Student: How does a binder grip a site made largely of beta strands, where greasy, polar and charged groups lie side by side? The target is an ACT domain-containing protein from Bacillota, and the binder is a nanobody.

Target: MLVKQLSVFMENRPGRLYKLTHALGKEGIDFVTLSIADTKDFGIVRFIARDNERAFEILKNEGFTVGITELIGVEVADKPNALAEVVALMEQENINIEYLYSFVLTNHNTAKILMRVNDTERAVKILEQKGIKLLSEKIL

Starting nanobody: EVQLVESGGGLVQPGRSLTLSCAASGFSFEENVGGWYRQAPGKQRELVAAISKRQIVYADSVKGRFTISRDNAKNSIYLQMNSLRPEDTALYYCAAYDLSLGELYWGQGTQVTVSS

Modelled complex:
């Protein structure tokens, strides 16, 4: 139903992203997608790992400040206007998209959209009613 | 509803000290990220210091002079500002980042003025 995202507080400093990716990589955990919402001095690294729960524990034990956020994941056709239709639907329903990012899975002609909204339950219902495919952690 | 209430601002002479405090409701500093930002007239808001469960970050301009701390029992963060300079004059904002919700919240700000 919802996709779990990891959020990591990180100084905007050389070597911190390497430390994050190395901590997970040495344990065999791969990233599905990653996004950075940064400022000049620090950032929040947002990402999804193949094994989010194990990734969370590894990072916590390595001393990272990490949390889990639930996102809505949708799959849209790789066509012009497909993303715009999802965005317009949220706007029509007065649901604020706080952030979003996208990625493409290998061997698919679709785009995966992850978004954080201000009213997750209502957004999910609206998306289901419109027949938009929702993603789960297993599909990612 | 998250609410952040800053206090402790004021007018102070250069070289003196001031302590800012920020109390939160609807948000836990212990489990999330708390911070102080400042905005001087005509400038962009900039980070001063941030604190999480395991990390503390300072802007280079305040290292060695300012100290951020957290009191989990009072659900509050503090900024001890020592050796104040005129360039520290700004509106200081408490900031709270909720790691579970992915949300950033701001207080209304407290004015710090450093002048002779």
């Amino acid at each position: 139903m919802l996709v779990k995202q990891l959020s990591v507080f990180m100084e905007n400093r050389p070597g911190r992203l390497y430390k994050l990716t190395h901590a997970l990589g040495k344990e065999g955990i791969d990233f599905v997608t990653l996004s950075i919402a940064d400022t000049k001095d620090f950032g929040i690294v947002r990402f999804i790992a193949r094994d989010n729960e194990r990734a969370f524990e590894i990072l916590k034990n390595e001393g990272f400040t990490v949390g889990i956020t639930e996102l809505i994941g949708v799959e849209v056709a790789d066509k012009p206007n497909a993303l715009a239709e999802v965005v317009a639907l949220m706007e029509q329903e007065n649901i604020n998209i706080e952030y979003l990012y996208s990625f493409v899975l290998t061997n698919h002609n679709t785009a995966k959209i992850l978004m954080r909204v201000n009213d997750t339950e209502r957004a999910v219902k609206i998306l289901e009613q419109k027949g938009i495919k929702l993603l789960s952690e297993k599909i990612l | 509803e998250v609410q952040l209430v800053e206090s402790g601002g004021g007018l102070v002479q250069p070289g003196r000290s001031l302590t800012l405090s920020c109390a939160a409701s609807g948000f836990s500093f212990e489990e999330n990220v708390g911070g102080w930002y400042r905005q001087a007239p005509g400038k962009q808001r900039e980070l001063v210091a941030a604190i999480s469960k395991r990390q503390i970050v300072y802007a280079d301009s305040v290292k060695g002079r300012f100290t951020i701390s957290r009191d989990n029992a009072k659900n509050s963060i503090y900024l001890q500002m020592n050796s104040l300079r005129p360039e520290d004059t700004a509106l200081y904002y408490c900031a709270a980042y909720d790691l579970s919700l992915g949300e950033l919240y701001w207080g209304q700000g407290t004015q710090v003025t450093v002048s002779s």

Tutor: We can compare a ranked series of variants, numbered sequentially along each chain rather than by an antibody scheme. All structures and outcomes are computed predictions, not measurements.

Student: Round 1 makes S52N in the binder's CDR2 loop and L99F in CDR3. The start, our reference, has no reliable pose to read contacts from. Do these changes undermine its binding?

Tutor: Yes, they are predicted to. The variant cannot be placed reliably either, so no contact explains why.

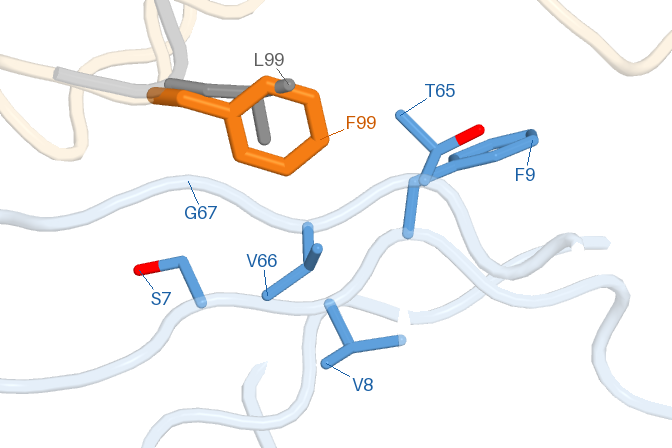
L99F near target S7, F9 and V66, with the old side chain gray, the new one orange and target residues blue. Throughout, dashed lines are the polar contacts of just the one model drawn; the text goes by what most predictions agree on, which may be fewer bonds.

Student: Round 2 pairs L99S with E103Y in CDR3. A help, a hindrance, or neither?

Tutor: A predicted hindrance, with the pose still uncertain.

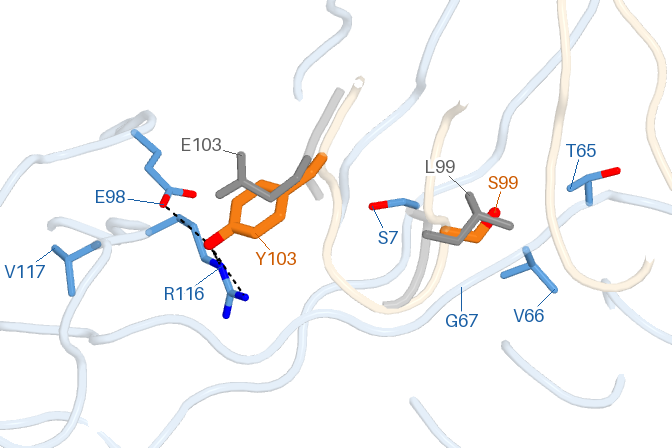
L99S and E103Y near target S7, V66, E98 and R116.

Student: Classify binding after round 3, Y97W and E103H in CDR3: increased, decreased, or unchanged.

Tutor: Decreased, as modelled, again without dependable contacts.

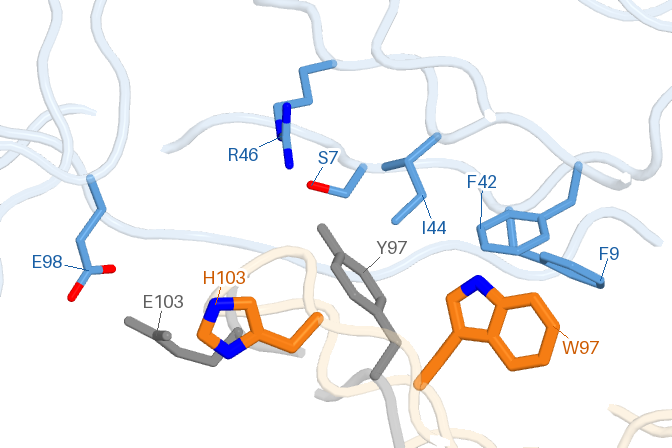
Y97W and E103H near target F9, F42, R46 and E98.

Student: Suppose round 4 introduces S52I and R54Y into CDR2. What happens?

Tutor: Binding is expected to weaken, and the placement remains unresolved.

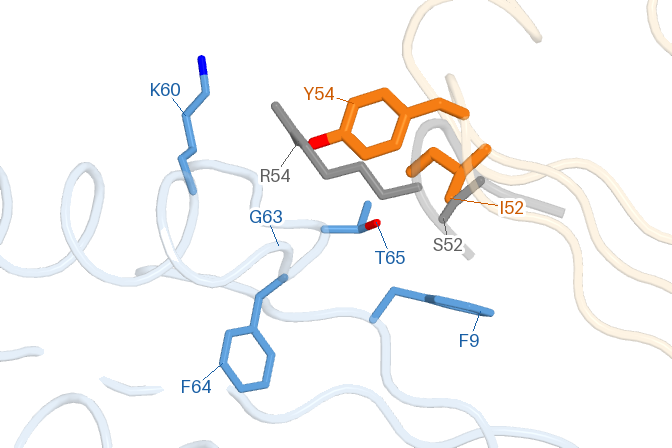
S52I and R54Y near target F9, G63 and T65.

Student: Is round 5, R54D with L99H, likely to make the binder stickier?

Tutor: No, less sticky by prediction, with no trustworthy pose to interpret.

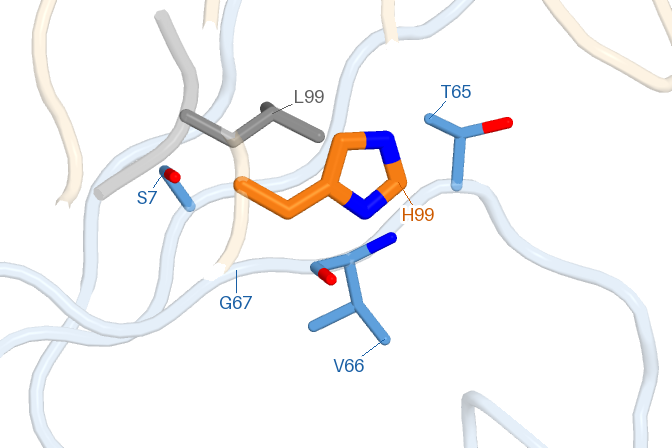
L99H near target S7, T65, V66 and G67.

Student: Does round 6, V33F in CDR1, undermine the reference?

Tutor: Yes, this larger side chain lowers predicted binding, for no visible structural reason. The start remains the reference.

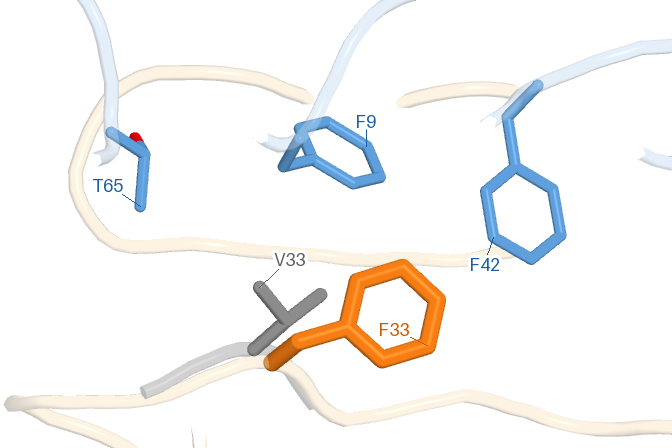
V33F near target F9, F42 and T65.

Student: What is your verdict on round 7, G102E in CDR3?

Tutor: A large predicted help, and it becomes the reference. The binder now has a well-defined pose. Its E102 forms salt bridges with target R46 and R116, hydrogen-bonds to target Y99 and rests against T69. Glycine has no side chain to offer, whereas a carboxylate reaching both arginines plausibly anchors the loop.

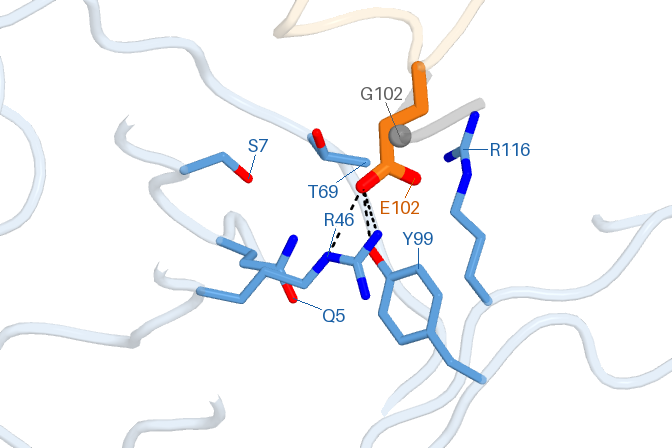
G102E near target R46, T69, Y99 and R116.

Student: Round 8 is L99R. Binder L99 lies against target S7, V8, I44, T65, V66 and G67. How would you classify the effect?

Tutor: Predicted binding is greatly decreased, and the pose becomes uncertain. This uncharged patch probably cannot accommodate a long, charged side chain.

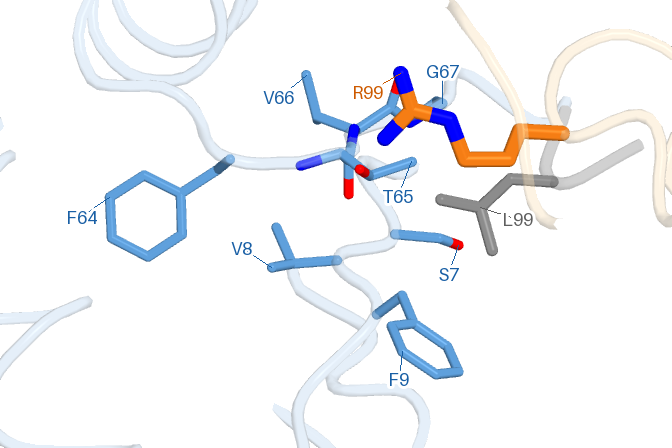
L99R, overlaid on the reference pose, near target S7, V8 and V66.

Student: Suppose round 9 brings S52G and Q55E into CDR2. Binder S52 touches target F9 and T65, while Q55 hydrogen-bonds to the target's E11 backbone. What happens?

Tutor: Binding is predicted to improve, and both changes carry forward. G52 only grazes those residues, but E55 meets target F9 and hydrogen-bonds to T65's backbone and side chain. Binder K53 also gains a hydrogen bond to the target's K60 backbone. Glycine may let the loop settle while glutamate secures it, though their contributions cannot be separated.

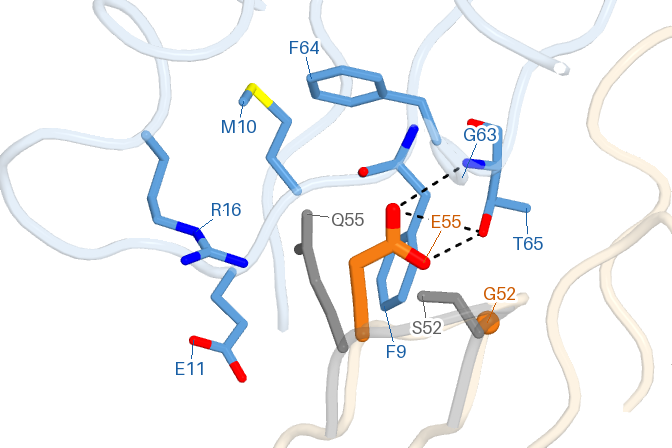
Q55E and S52G near target F9, E11 and T65.

Student: Round 10 makes G52L and R54G, where G52 skims target F9 and T65 and R54 leans on target G63. Stickier?

Tutor: No, predicted to be far less sticky, with no dependable pose. Leucine might crowd the loop, or the new glycine might loosen it.

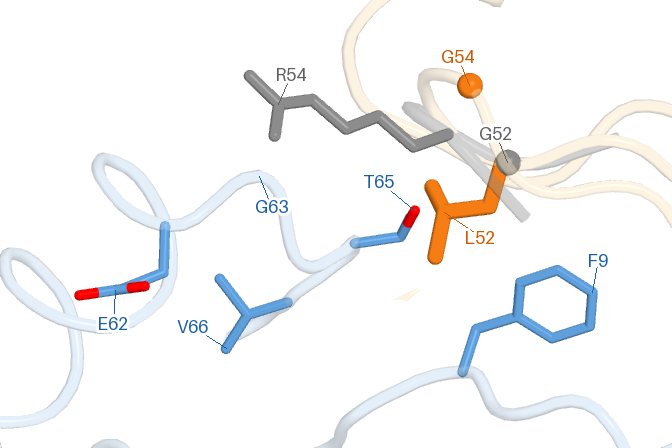
G52L and R54G, overlaid on the reference pose, near target F9, G63 and T65.

Student: Round 11 combines G52M, at that same glycine, with L99H. L99 now touches target S7, T65, V66 and G67, and its backbone hydrogen-bonds to T69. Does this undermine the reference?

Tutor: Yes, severely in the prediction, and the pose is again unclear. Bulk at 52 or a polar ring at 99 could be responsible.

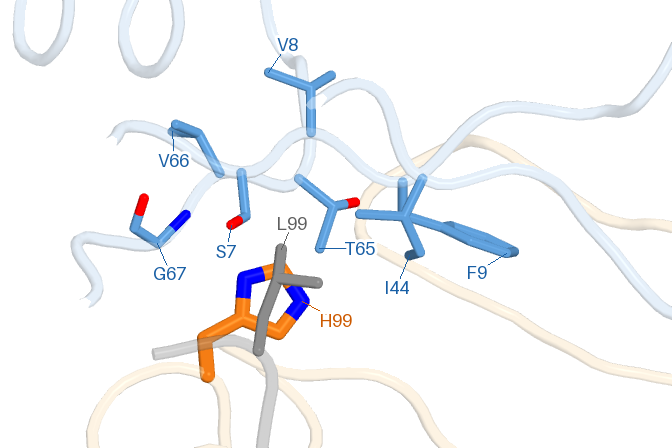
L99H, overlaid on the reference pose, near target S7, V66 and G67.

Student: Round 12 makes L101F and E102S in CDR3. L101's backbone hydrogen-bonds to target R116, and E102 bridges both target arginines. Help or hindrance?

Tutor: A large predicted hindrance. F101 keeps the backbone bond, but S102 trades the salt bridges for a hydrogen bond to target T69. Binder S100 also loses hydrogen bonds to target I68 and T69. The missing charge is the likeliest cause, although F101 may contribute.

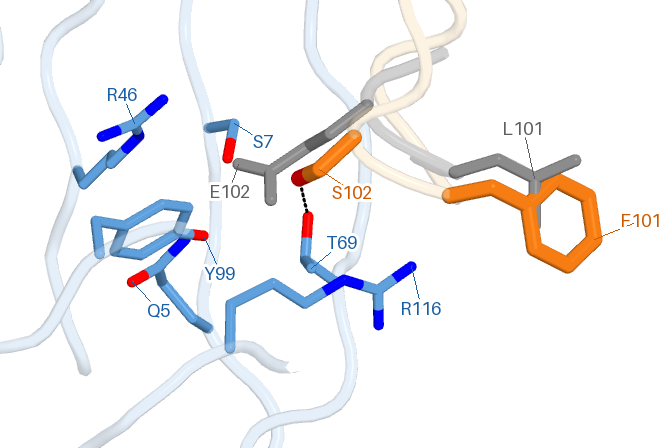
E102S and L101F near target R46, T69 and R116.

Student: Classify round 13, K53R with L99I. In CDR2, K53 touches target G63 and T65 and hydrogen-bonds to K60 and T65. L99 sits as before.

Tutor: Predicted binding is increased, making this the reference. R53 keeps those hydrogen bonds and adds one to the target's F64 backbone. I99 fits against target S7, F9, V66 and G67, without the backbone bond to T69. Binder L47, V57 and S100 gain contact with target F42, D41 and G67 respectively, while binder Y37 loses its hydrogen bond to D41. Arginine's extra donors and isoleucine's branched shape may both help.

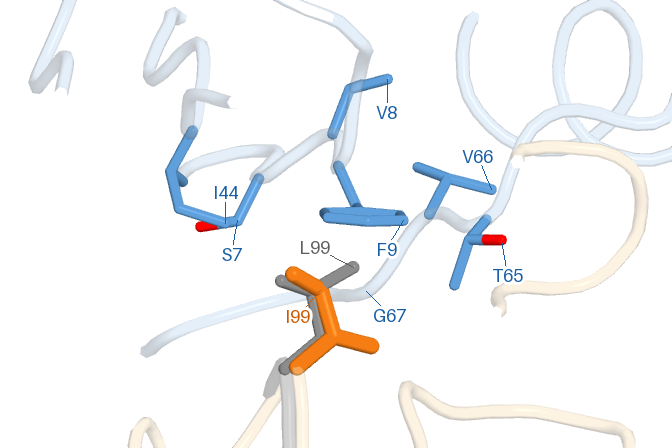
L99I near target S7, F9, V66 and G67.

Student: Suppose round 14 introduces R54K and L101D, where R54 touches target G63 and L101's backbone bonds to target R116. What follows?

Tutor: Little predicted change, so the reference stays. Both contacts persist, and binder E55 picks up target F64. Position 101 probably tolerates the swap because it interacts through its backbone.

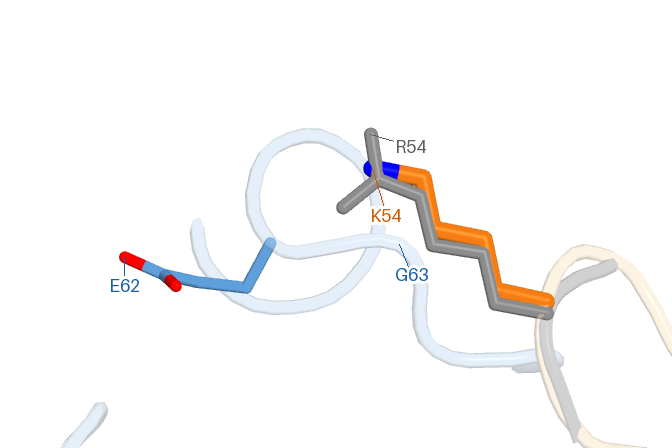
R54K near target E62 and G63.

Student: Round 15 pairs R54K with E55Q. R54 rests on target G63, while E55 engages target F9 and T65. Any stickier?

Tutor: No, predicted to be about the same, and neither is kept. Those contacts survive, and Q55 also reaches target E11 and the G63 backbone, while binder L47 and V57 lose target F42 and D41. Position 55 apparently needs no charge.

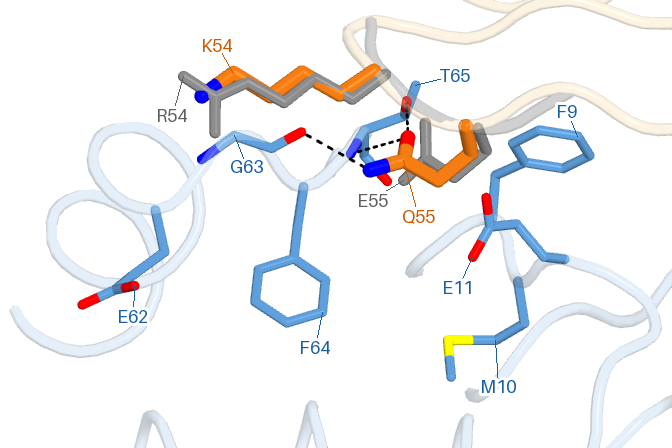
E55Q and R54K near target F9, E11, G63 and T65.

Student: Round 16 is I51V in CDR2, where I51 only brushes target F9. Does it undermine the reference?

Tutor: No, it keeps pace in the prediction without replacing it. V51 is equally peripheral, which probably explains the tie, despite some shifted and lost contacts elsewhere.

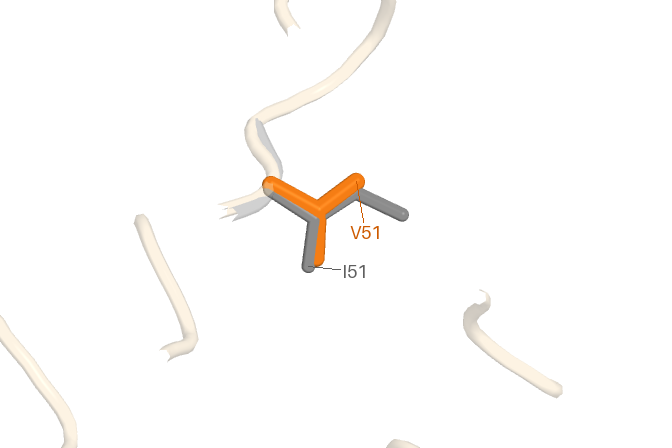
I51V, with no target residue close enough to be drawn.

Student: Round 17 makes V57A and E102Y. V57 in CDR2 touches target E11 and D41, and E102 holds its salt bridges. Your verdict?

Tutor: A large predicted hindrance. A57 scarcely reaches the target, and binder I99 and S100 lose target G67. Y102 touches target Y99 and hydrogen-bonds to R46 but forms no salt bridge. Lost charge again seems likely to matter, though V57A may share the blame.

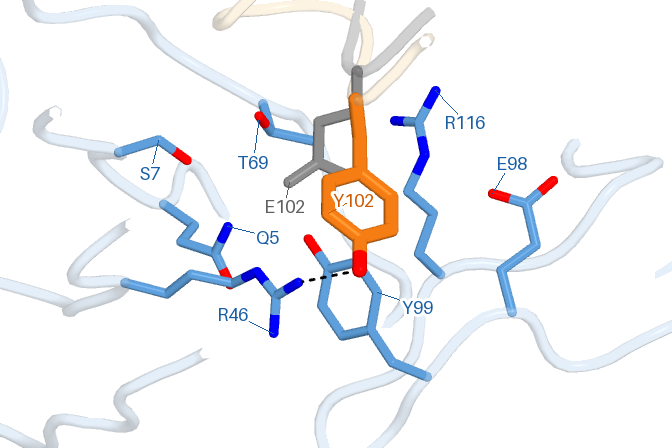
E102Y near target R46, Y99 and R116.

Student: Which design ranks best overall?

Tutor: The round 13 design, carrying S52G, K53R, Q55E, L99I and G102E. It has a confidently modelled interface and far better predicted binding than the start.

Its sequence: EVQLVESGGGLVQPGRSLTLSCAASGFSFEENVGGWYRQAPGKQRELVAAIGRREIVYADSVKGRFTISRDNAKNSIYLQMNSLRPEDTALYYCAAYDISLEELYWGQGTQVTVSS

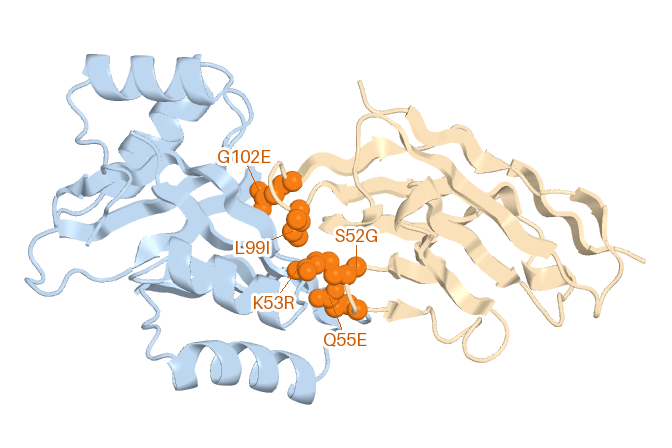
The whole final complex, with the target pale blue, the binder pale orange and side chains that differ from the start as orange spheres.

Student: So what does this target want from a binder?

Tutor: Above all, the predictions favor glutamate at binder position 102, facing target R46, R116 and Y99. They also favor a branched aliphatic residue at binder 99, against target S7, V66 and G67, with binder S100 hydrogen-bonding along the same strand.

In CDR2, they favor glycine at 52, arginine at 53 to reach the target's backbone, and glutamate or glutamine at 55 beside target F9 and T65, though these preferences come from paired changes. Binder positions 51, 54 and 101 allow some variation.

Avoid arginine at binder 99. On less direct evidence, also avoid polar or aromatic residues there, bulk at 52, and a neutral replacement for the carboxylate at 102.